Reshaping a nanobody against a VapC toxin

The starting design is a nanobody that rests all three CDR loops on a mostly helical surface of its target, a type II toxin-antitoxin system VapC family toxin from Vulcanisaeta. All complexes here are computer models, and the binding outcomes are predicted from them rather than measured.

Target sequence: MPGRQIVCDVSVIVKWVIKEDYSDYAERIRIDCLNGRITVVIPSIAIAEVADALRKYYLRGLISEDYLRRALNLLKDSLLNIYGITWESIISASELSIKYGISIYDANIRGLSHET

Starting nanobody: QVQLQESGGGLVQAGGSLKLSCTASGLVSSILGMGWFRQIARKKREFVASINTLIGDTNYLDSVKGRFIISRDDAKNTLYLQMNSLKPEDTAVYYCAASLRFGTGFSTGEYGYWGQGTQVTVSS

The two are predicted to dock like this:
Amino acid sequence: MPGRQIVCDVSVIVKWVIKEDYSDYAERIRIDCLNGRITVVIPSIAIAEVADALRKYYLRGLISEDYLRRALNLLKDSLLNIYGITWESIISASELSIKYGISIYDANIRGLSHET
Amino acid sequence: QVQLQESGGGLVQAGGSLKLSCTASGLVSSILGMGWFRQIARKKREFVASINTLIGDTNYLDSVKGRFIISRDDAKNTLYLQMNSLKPEDTAVYYCAASLRFGTGFSTGEYGYWGQGTQVTVSS
Repeated sequence: MPGRQIVCDVSVIVKWVIKEDYSDYAERIRIDCLNGRITVVIPSIAIAEVADALRKYYLRGLISEDYLRRALNLLKDSLLNIYGITWESIISASELSIKYGISIYDANIRGLSHET
Repeated sequence: QVQLQESGGGLVQAGGSLKLSCTASGLVSSILGMGWFRQIARKKREFVASINTLIGDTNYLDSVKGRFIISRDDAKNTLYLQMNSLKPEDTAVYYCAASLRFGTGFSTGEYGYWGQGTQVTVSS
């Protein structure tokens, strides 16, 4: 059975394949996700954002092209729950974002939770 | 989540060679590190060799460096340990280990998944 849903931003996902400060926190989330204790939810655009963040590490000479490819494949198989973004969902999320003082990203996820 | 199955152990005379295999199944693409450990009776498991699956870097126990070679076949999800110039002091149960976490590769505590072990006996 799927576990509790958790919204993660791009920086948390990047730490699954790049060790830096706060990696222990991100690692616990990843392990819990792989074990089925939680479901990590991200919007589909976050995949591109993660890839671009890893590309910046490559451009700085901190990882190789092979590393980048292997990291993306690892993330592909990490059991992420990926949801689509529409203009309608973003417009609704912008209203919630303003009302509650949260990011449009978080507001969009909360909108999906209301329907379930 | 990750299941590991070792094979290739056995009896060999000193100076001989063996190749150990460890086939991984389950969340194999999520593995960040793999390694080989060995245990002589009633002692702690000793680090032998490790490989980082993203970088590809390897590490070896000093006493096996130059004699043992760790390698991986990604297509078969199989980790190998080629053991050459075996000595009686290499006699042990050899364990394959895998980690979903970042680590140095040296410590048993870094590895969450273990095989059942395969006996290697080197006679004089």

Numbering is sequential along each chain, with no antibody scheme applied. CDR1 lies against target R30, L34, L74 and D77, and CDR2 against target Y67 and R70. CDR3 reaches target E27, R30, I31 and the stretch from W16 to K19. Each mutant is built on, and compared with, the best design so far.

The first mutant is S30I/L32A/I55D/F102L. Binder S30 meets target R30 and L34, while the other three residues touch target L74, Y67 and W16 through K19, respectively. Predicted affinity is about the same, so the starting design stays. The new I30 adds contact with target D77, but A32 hardly reaches target L74 and L102 loses target W16. Gains and losses may cancel.

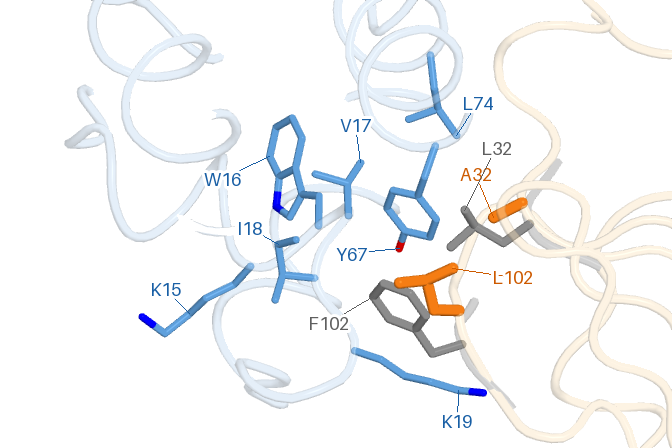
F102L and L32A near target W16, V17, K19 and L74, with old side chains gray, new ones orange and target residues blue. Here and below, any dashes link polar atoms that lie close in one sampled model; the text follows the consensus of the predictions, so the two can differ.

I55D alone changes the CDR2 isoleucine lying against target Y67. This mutant is predicted to bind better, and D55 is carried forward. The aspartate still touches Y67, and framework D74 gains a salt bridge to target R70, though binder F102 loses a backbone hydrogen bond to target E27. Negative charge probably suits a region near target K19 and R70.

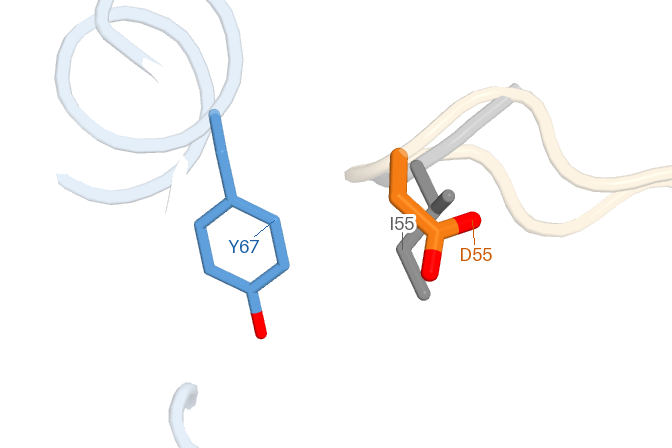
I55D beside target Y67.

In S30G/L54F/R101N/G103A, the serine meets target R30 and L34, the leucine V17, Y67 and R70, and the arginine E27 and I31, while the glycine grazes K19. Predicted affinity is much lower. The nanobody cannot be placed reliably, so its new contacts are unknown. Crowding at position 54 or loss of charge at 101 could contribute.

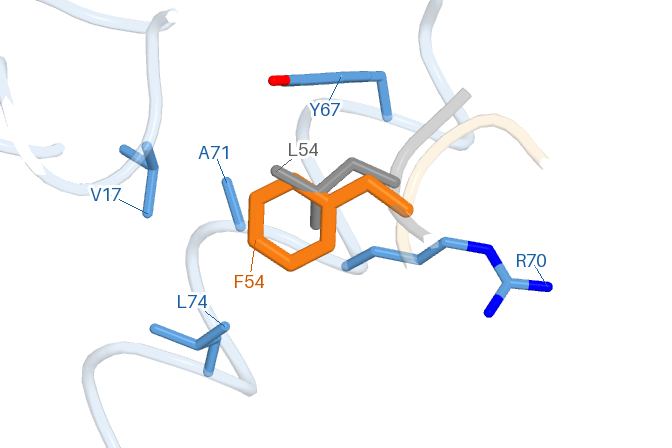
L54F among target V17, Y67, R70, A71 and L74.

L32N/L54P/R101K/F102D replaces the leucines lying on target L74 and Y67, the arginine beside target E27 and the phenylalanine covering target W16 through K19. The mutant is predicted to bind far more weakly, and no dependable arrangement emerges. Putting polar groups where nonpolar side chains sat is a plausible cost, and proline may distort CDR2.

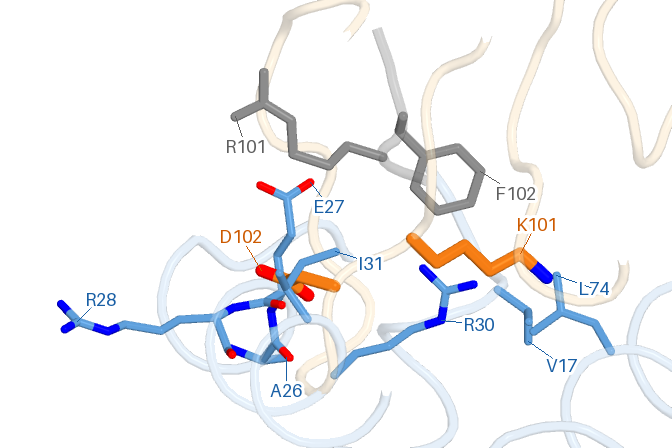
F102D and R101K laid onto the earlier design's pose, near target V17, E27, R30 and I31.

Next, L27F/L32M/T53S/L54N changes CDR1 residues touching target L34 and L74, a threonine brushing target R70, and the leucine against target V17, Y67 and R70. Predicted affinity is far lower, and the binding geometry is uncertain. Asparagine may be a poor replacement for the nonpolar L54, although its effect is not isolated.

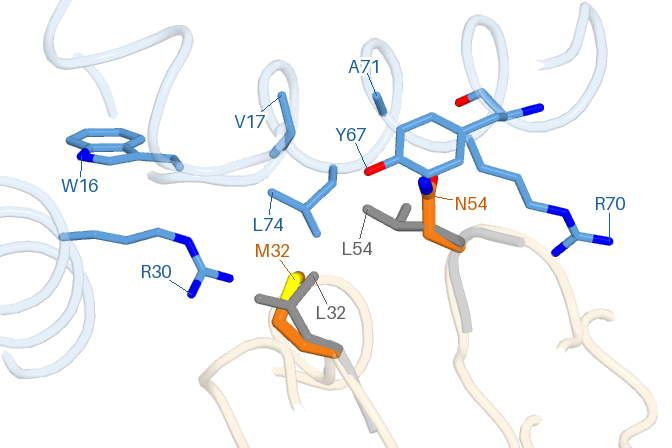
L54N and L32M superimposed on the earlier design's pose, with target V17, Y67, R70 and L74.

S29Q/L32Q/D55Y/F102D alters the serine that hydrogen bonds to target D77, along with the residues on target L74, Y67 and W16 through K19. This combination is predicted to bind much worse. There is no trustworthy complex to inspect, but it gives up the helpful D55 and makes two hydrophobic positions polar, both likely costs.

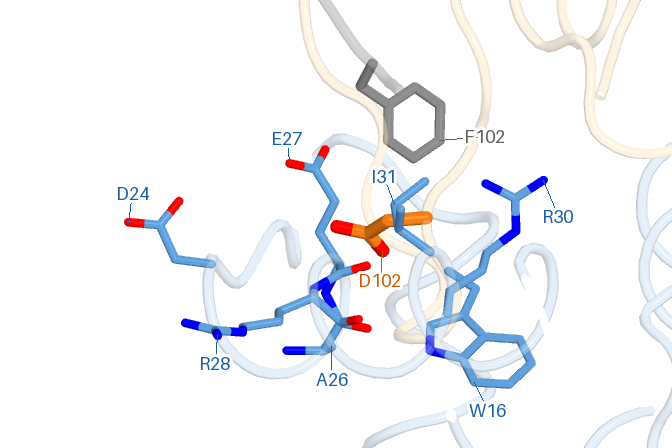
F102D placed on the earlier design's pose, near target W16, E27, R30 and I31.

F102L by itself replaces the ring spanning target W16, V17, I18 and K19. Predicted affinity is lower. Leucine keeps the latter three neighbors but loses W16, and binder R101 loses contact with target I31. With the surrounding residues as they are, the smaller side chain seems to fill this site less well.

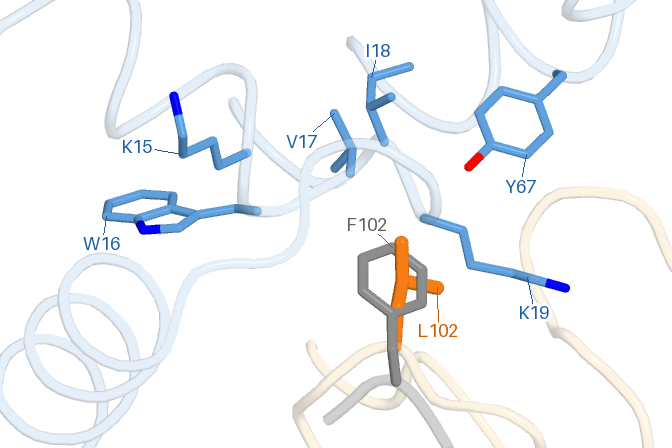
F102L beside target W16, V17, I18 and K19.

L100Y changes a CDR3 residue that touches target I31 and makes a backbone hydrogen bond to target R30. The mutant is predicted to bind more weakly. Tyrosine retains both interactions and adds target L34, while CDR1 gains contacts too. The contacts do not explain the loss, and they show that touching more of the target need not help.

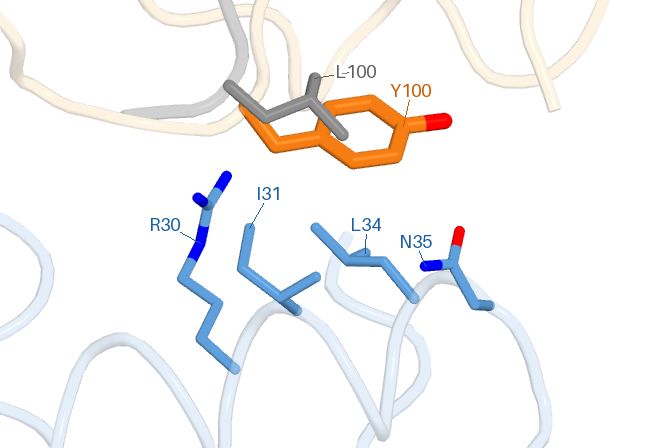
L100Y with target R30, I31, L34 and N35.

T104I alters a CDR3 threonine that has no persistent contact with the target. Here predicted affinity is lower. Isoleucine finds no lasting partner either, so the cause may be indirect, perhaps a change in the loop's preferred shape.

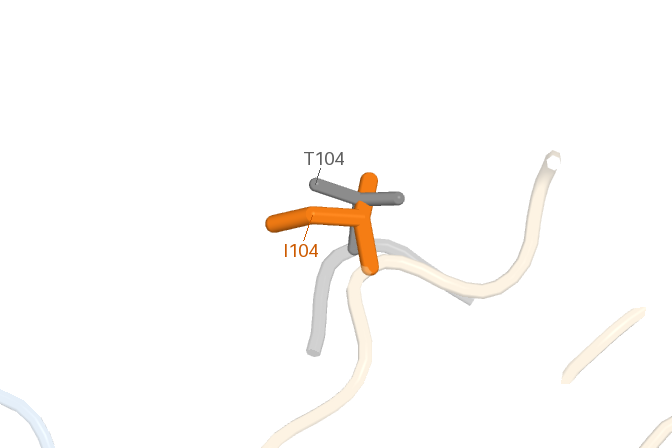
T104I, with no target residue close enough to draw.

L27R/S30H/F102Y/G103L changes two residues on target L34, the ring on target W16 through K19, and the glycine grazing K19. It is predicted to bind worse. Binder R27 and H30 hydrogen bond to the target backbone at L34 and D77, respectively, and L103 has no regular partner. Binder Y102 hydrogen bonds to target K19 but leaves W16, V17 and I18. The new polar bonds may not repay that lost packing.

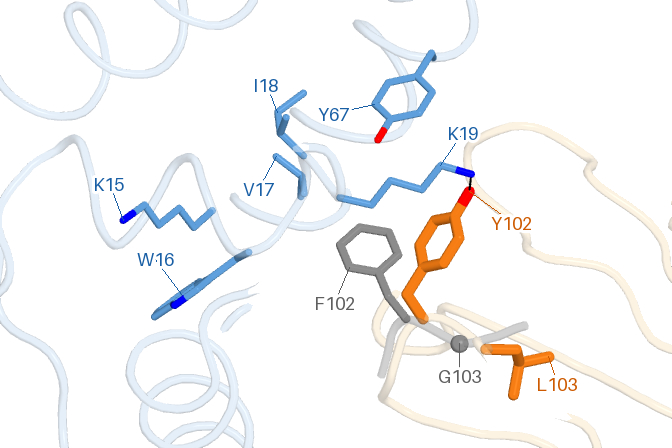
F102Y and G103L near target W16, V17, I18 and K19.

L54F/L100Y/R101N/F102E replaces the leucine against target V17, Y67 and R70, plus the CDR3 run covering target E27, R30, I31 and W16 through K19. Predicted affinity is much lower, with no well-defined placement. L100Y is already unfavorable alone, and removing a positive charge while adding a negative one near target E27 probably adds to the cost.

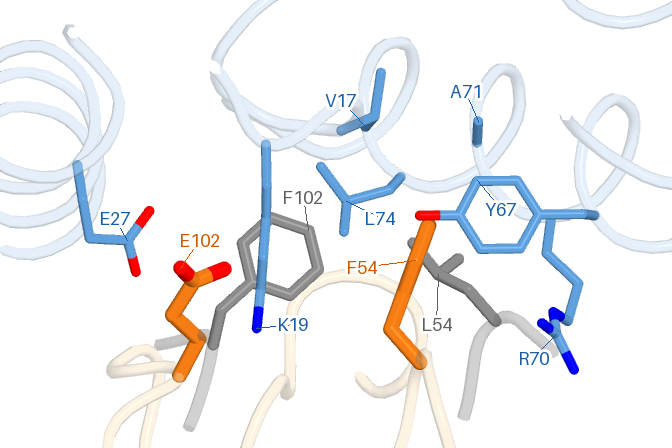
L54F and F102E with target V17, K19, E27, Y67 and R70.

In S29D/L100E/R101K/Y113F, the serine bonds to target D77, the leucine meets target R30 and I31, the arginine meets target E27 and I31, and the tyrosine skims target N35. The mutant is predicted to bind far worse, and its contacts cannot be assigned. Repulsion between binder D29 and target D77 is one possibility; a charged E100 beside nonpolar target I31 is another.

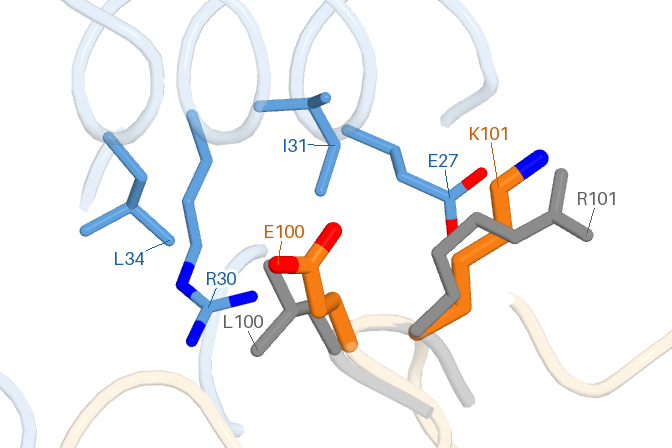
L100E and R101K laid onto the earlier design's pose, beside target E27, R30, I31 and L34.

R101F puts an aromatic ring in place of the arginine lying along target E27 and I31. Predicted affinity is far lower. Phenylalanine touches the same residues, but binder L100 loses target I31 and binder F102 loses target W16. Arginine likely both complements the charge of E27 and helps seat its CDR3 neighbors.

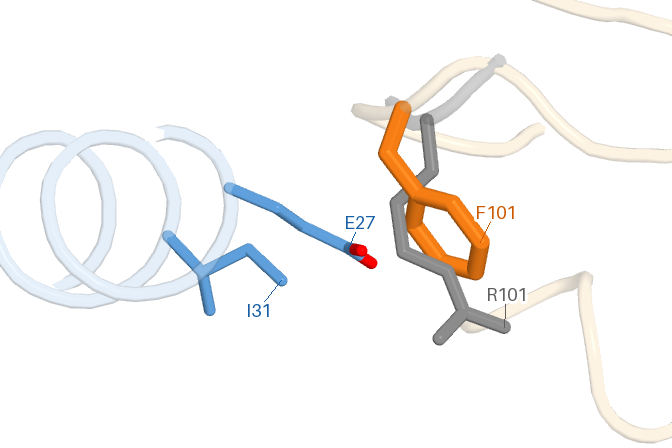
R101F against target E27 and I31.

L27N/S30V/F102L/G103R changes the two CDR1 residues on target L34, the phenylalanine on target W16 through K19, and the glycine just reaching K19. This mutant is predicted to bind more tightly and becomes the best design so far. Binder N27 only brushes target D77, while V30 keeps target R30 and L34 and adds D77. Binder L102 trades target W16 for Y22 and makes a backbone hydrogen bond to target E27. Binder R103 also lies against Y22 and bonds to the backbone of target K19, which now forms salt bridges with binder D55 and D57. Since F102L alone is unfavorable, its companions probably compensate for it or change its setting, though none can be singled out.

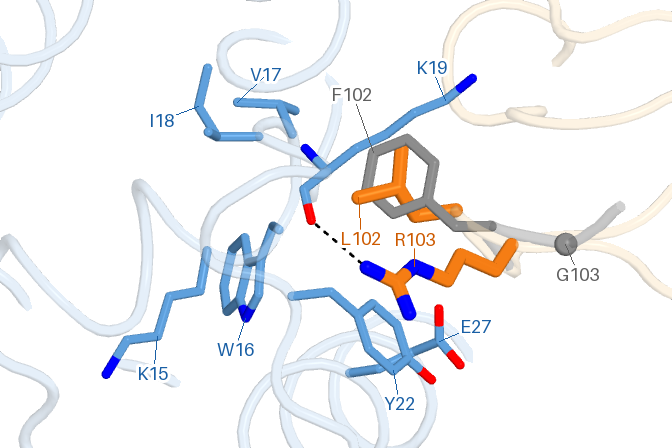
F102L and G103R near target W16, K19, Y22 and E27.

N27S/L32W/D55R/D57T alters the asparagine brushing target D77, the leucine on target L74 and both aspartates paired with target K19. Predicted affinity is much lower, and the model settles on no convincing orientation. Binder R55 may repel the lysine that the aspartates attracted, and tryptophan may be too bulky at position 32.

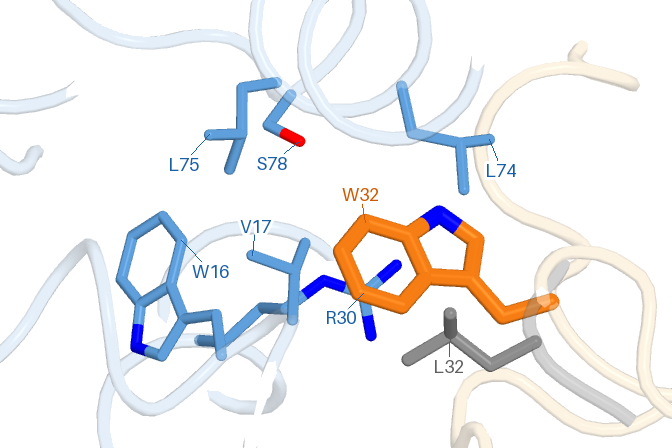
L32W among target W16, V17, R30, L74 and S78.

S29I/L54F/D55N/D57G changes the same aspartates, the serine bonded to target D77 and the leucine on target V17, Y67 and R70. It is predicted to bind far more weakly. The complex is too uncertain to read, but these side chains can supply neither the K19 salt bridges nor serine's hydroxyl, which may account for part of the drop.

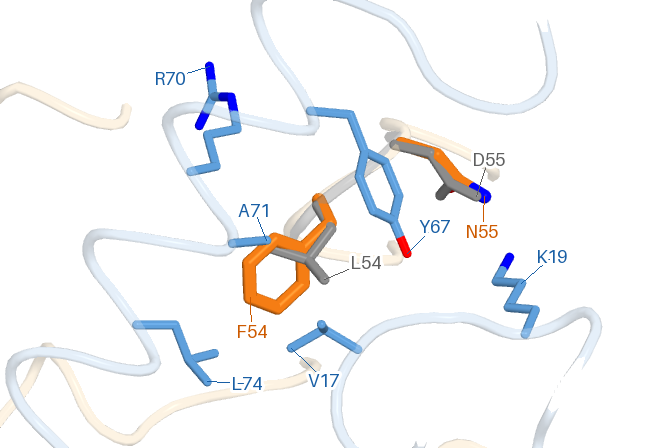
L54F and D55N superimposed on the earlier design's pose, with target V17, K19, Y67 and R70.

In S29N/I31L/N52D/F106I, binder S29 bonds to target D77, binder I31 and N52 lightly touch target L74 and K19, respectively, and binder F106 has no consistent target partner. Predicted affinity is higher, and all four substitutions are kept. Binder N29 preserves the D77 bond, while L31 and I106 remain peripheral. Binder D52 gains a salt bridge to target K19 as binder D57 loses its own. A better placed charge is a plausible reason, though it is not tested alone.

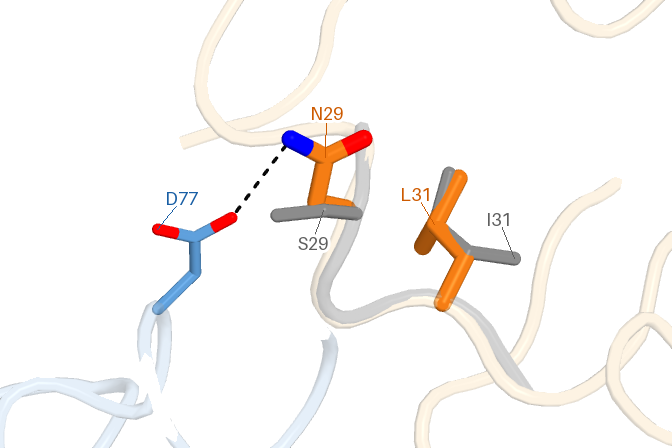
S29N and I31L with target D77.

That mutant is the best overall. It carries L27N/S29N/S30V/I31L/N52D/I55D/F102L/G103R/F106I and is predicted to bind far better than the starting design, with moderate confidence in its modeled interface.

Final nanobody: QVQLQESGGGLVQAGGSLKLSCTASGNVNVLLGMGWFRQIARKKREFVASIDTLDGDTNYLDSVKGRFIISRDDAKNTLYLQMNSLKPEDTAVYYCAASLRLRTGISTGEYGYWGQGTQVTVSS

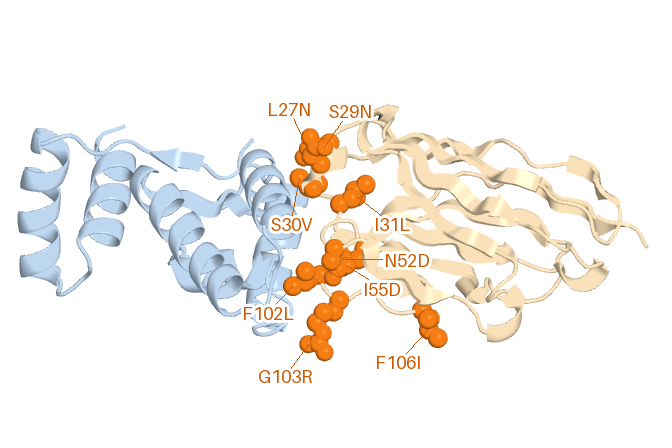
The whole final complex, with the target pale blue, the binder pale orange and side chains that differ from the start as orange spheres.

For this target, the predictions favor hydrophobic packing bordered by matched charges. In CDR2, that means leucine at 54 against target V17, Y67, R70 and A71, with aspartates at 52 and 55 facing target K19. Only D55 shows its benefit as a single substitution. In CDR3, they favor leucine at 100 on target I31 and L34, arginine at 101 in a salt bridge with target E27, and a nonpolar residue at 102 on target V17 and I18. Leucine serves there in the combination that includes binder R103, where both reach target Y22. In CDR1, the favored designs have a small, neutral hydrogen bonding residue at 29 for target D77, valine at 30 on target L34, and leucine at 32 on target L74.

The predictions disfavor tyrosine at binder position 100, isoleucine at 104 and especially phenylalanine at 101. On evidence from combined substitutions only, they also argue against replacing L54, putting an acid at 102, or stripping CDR2 of the negative charge that meets target K19.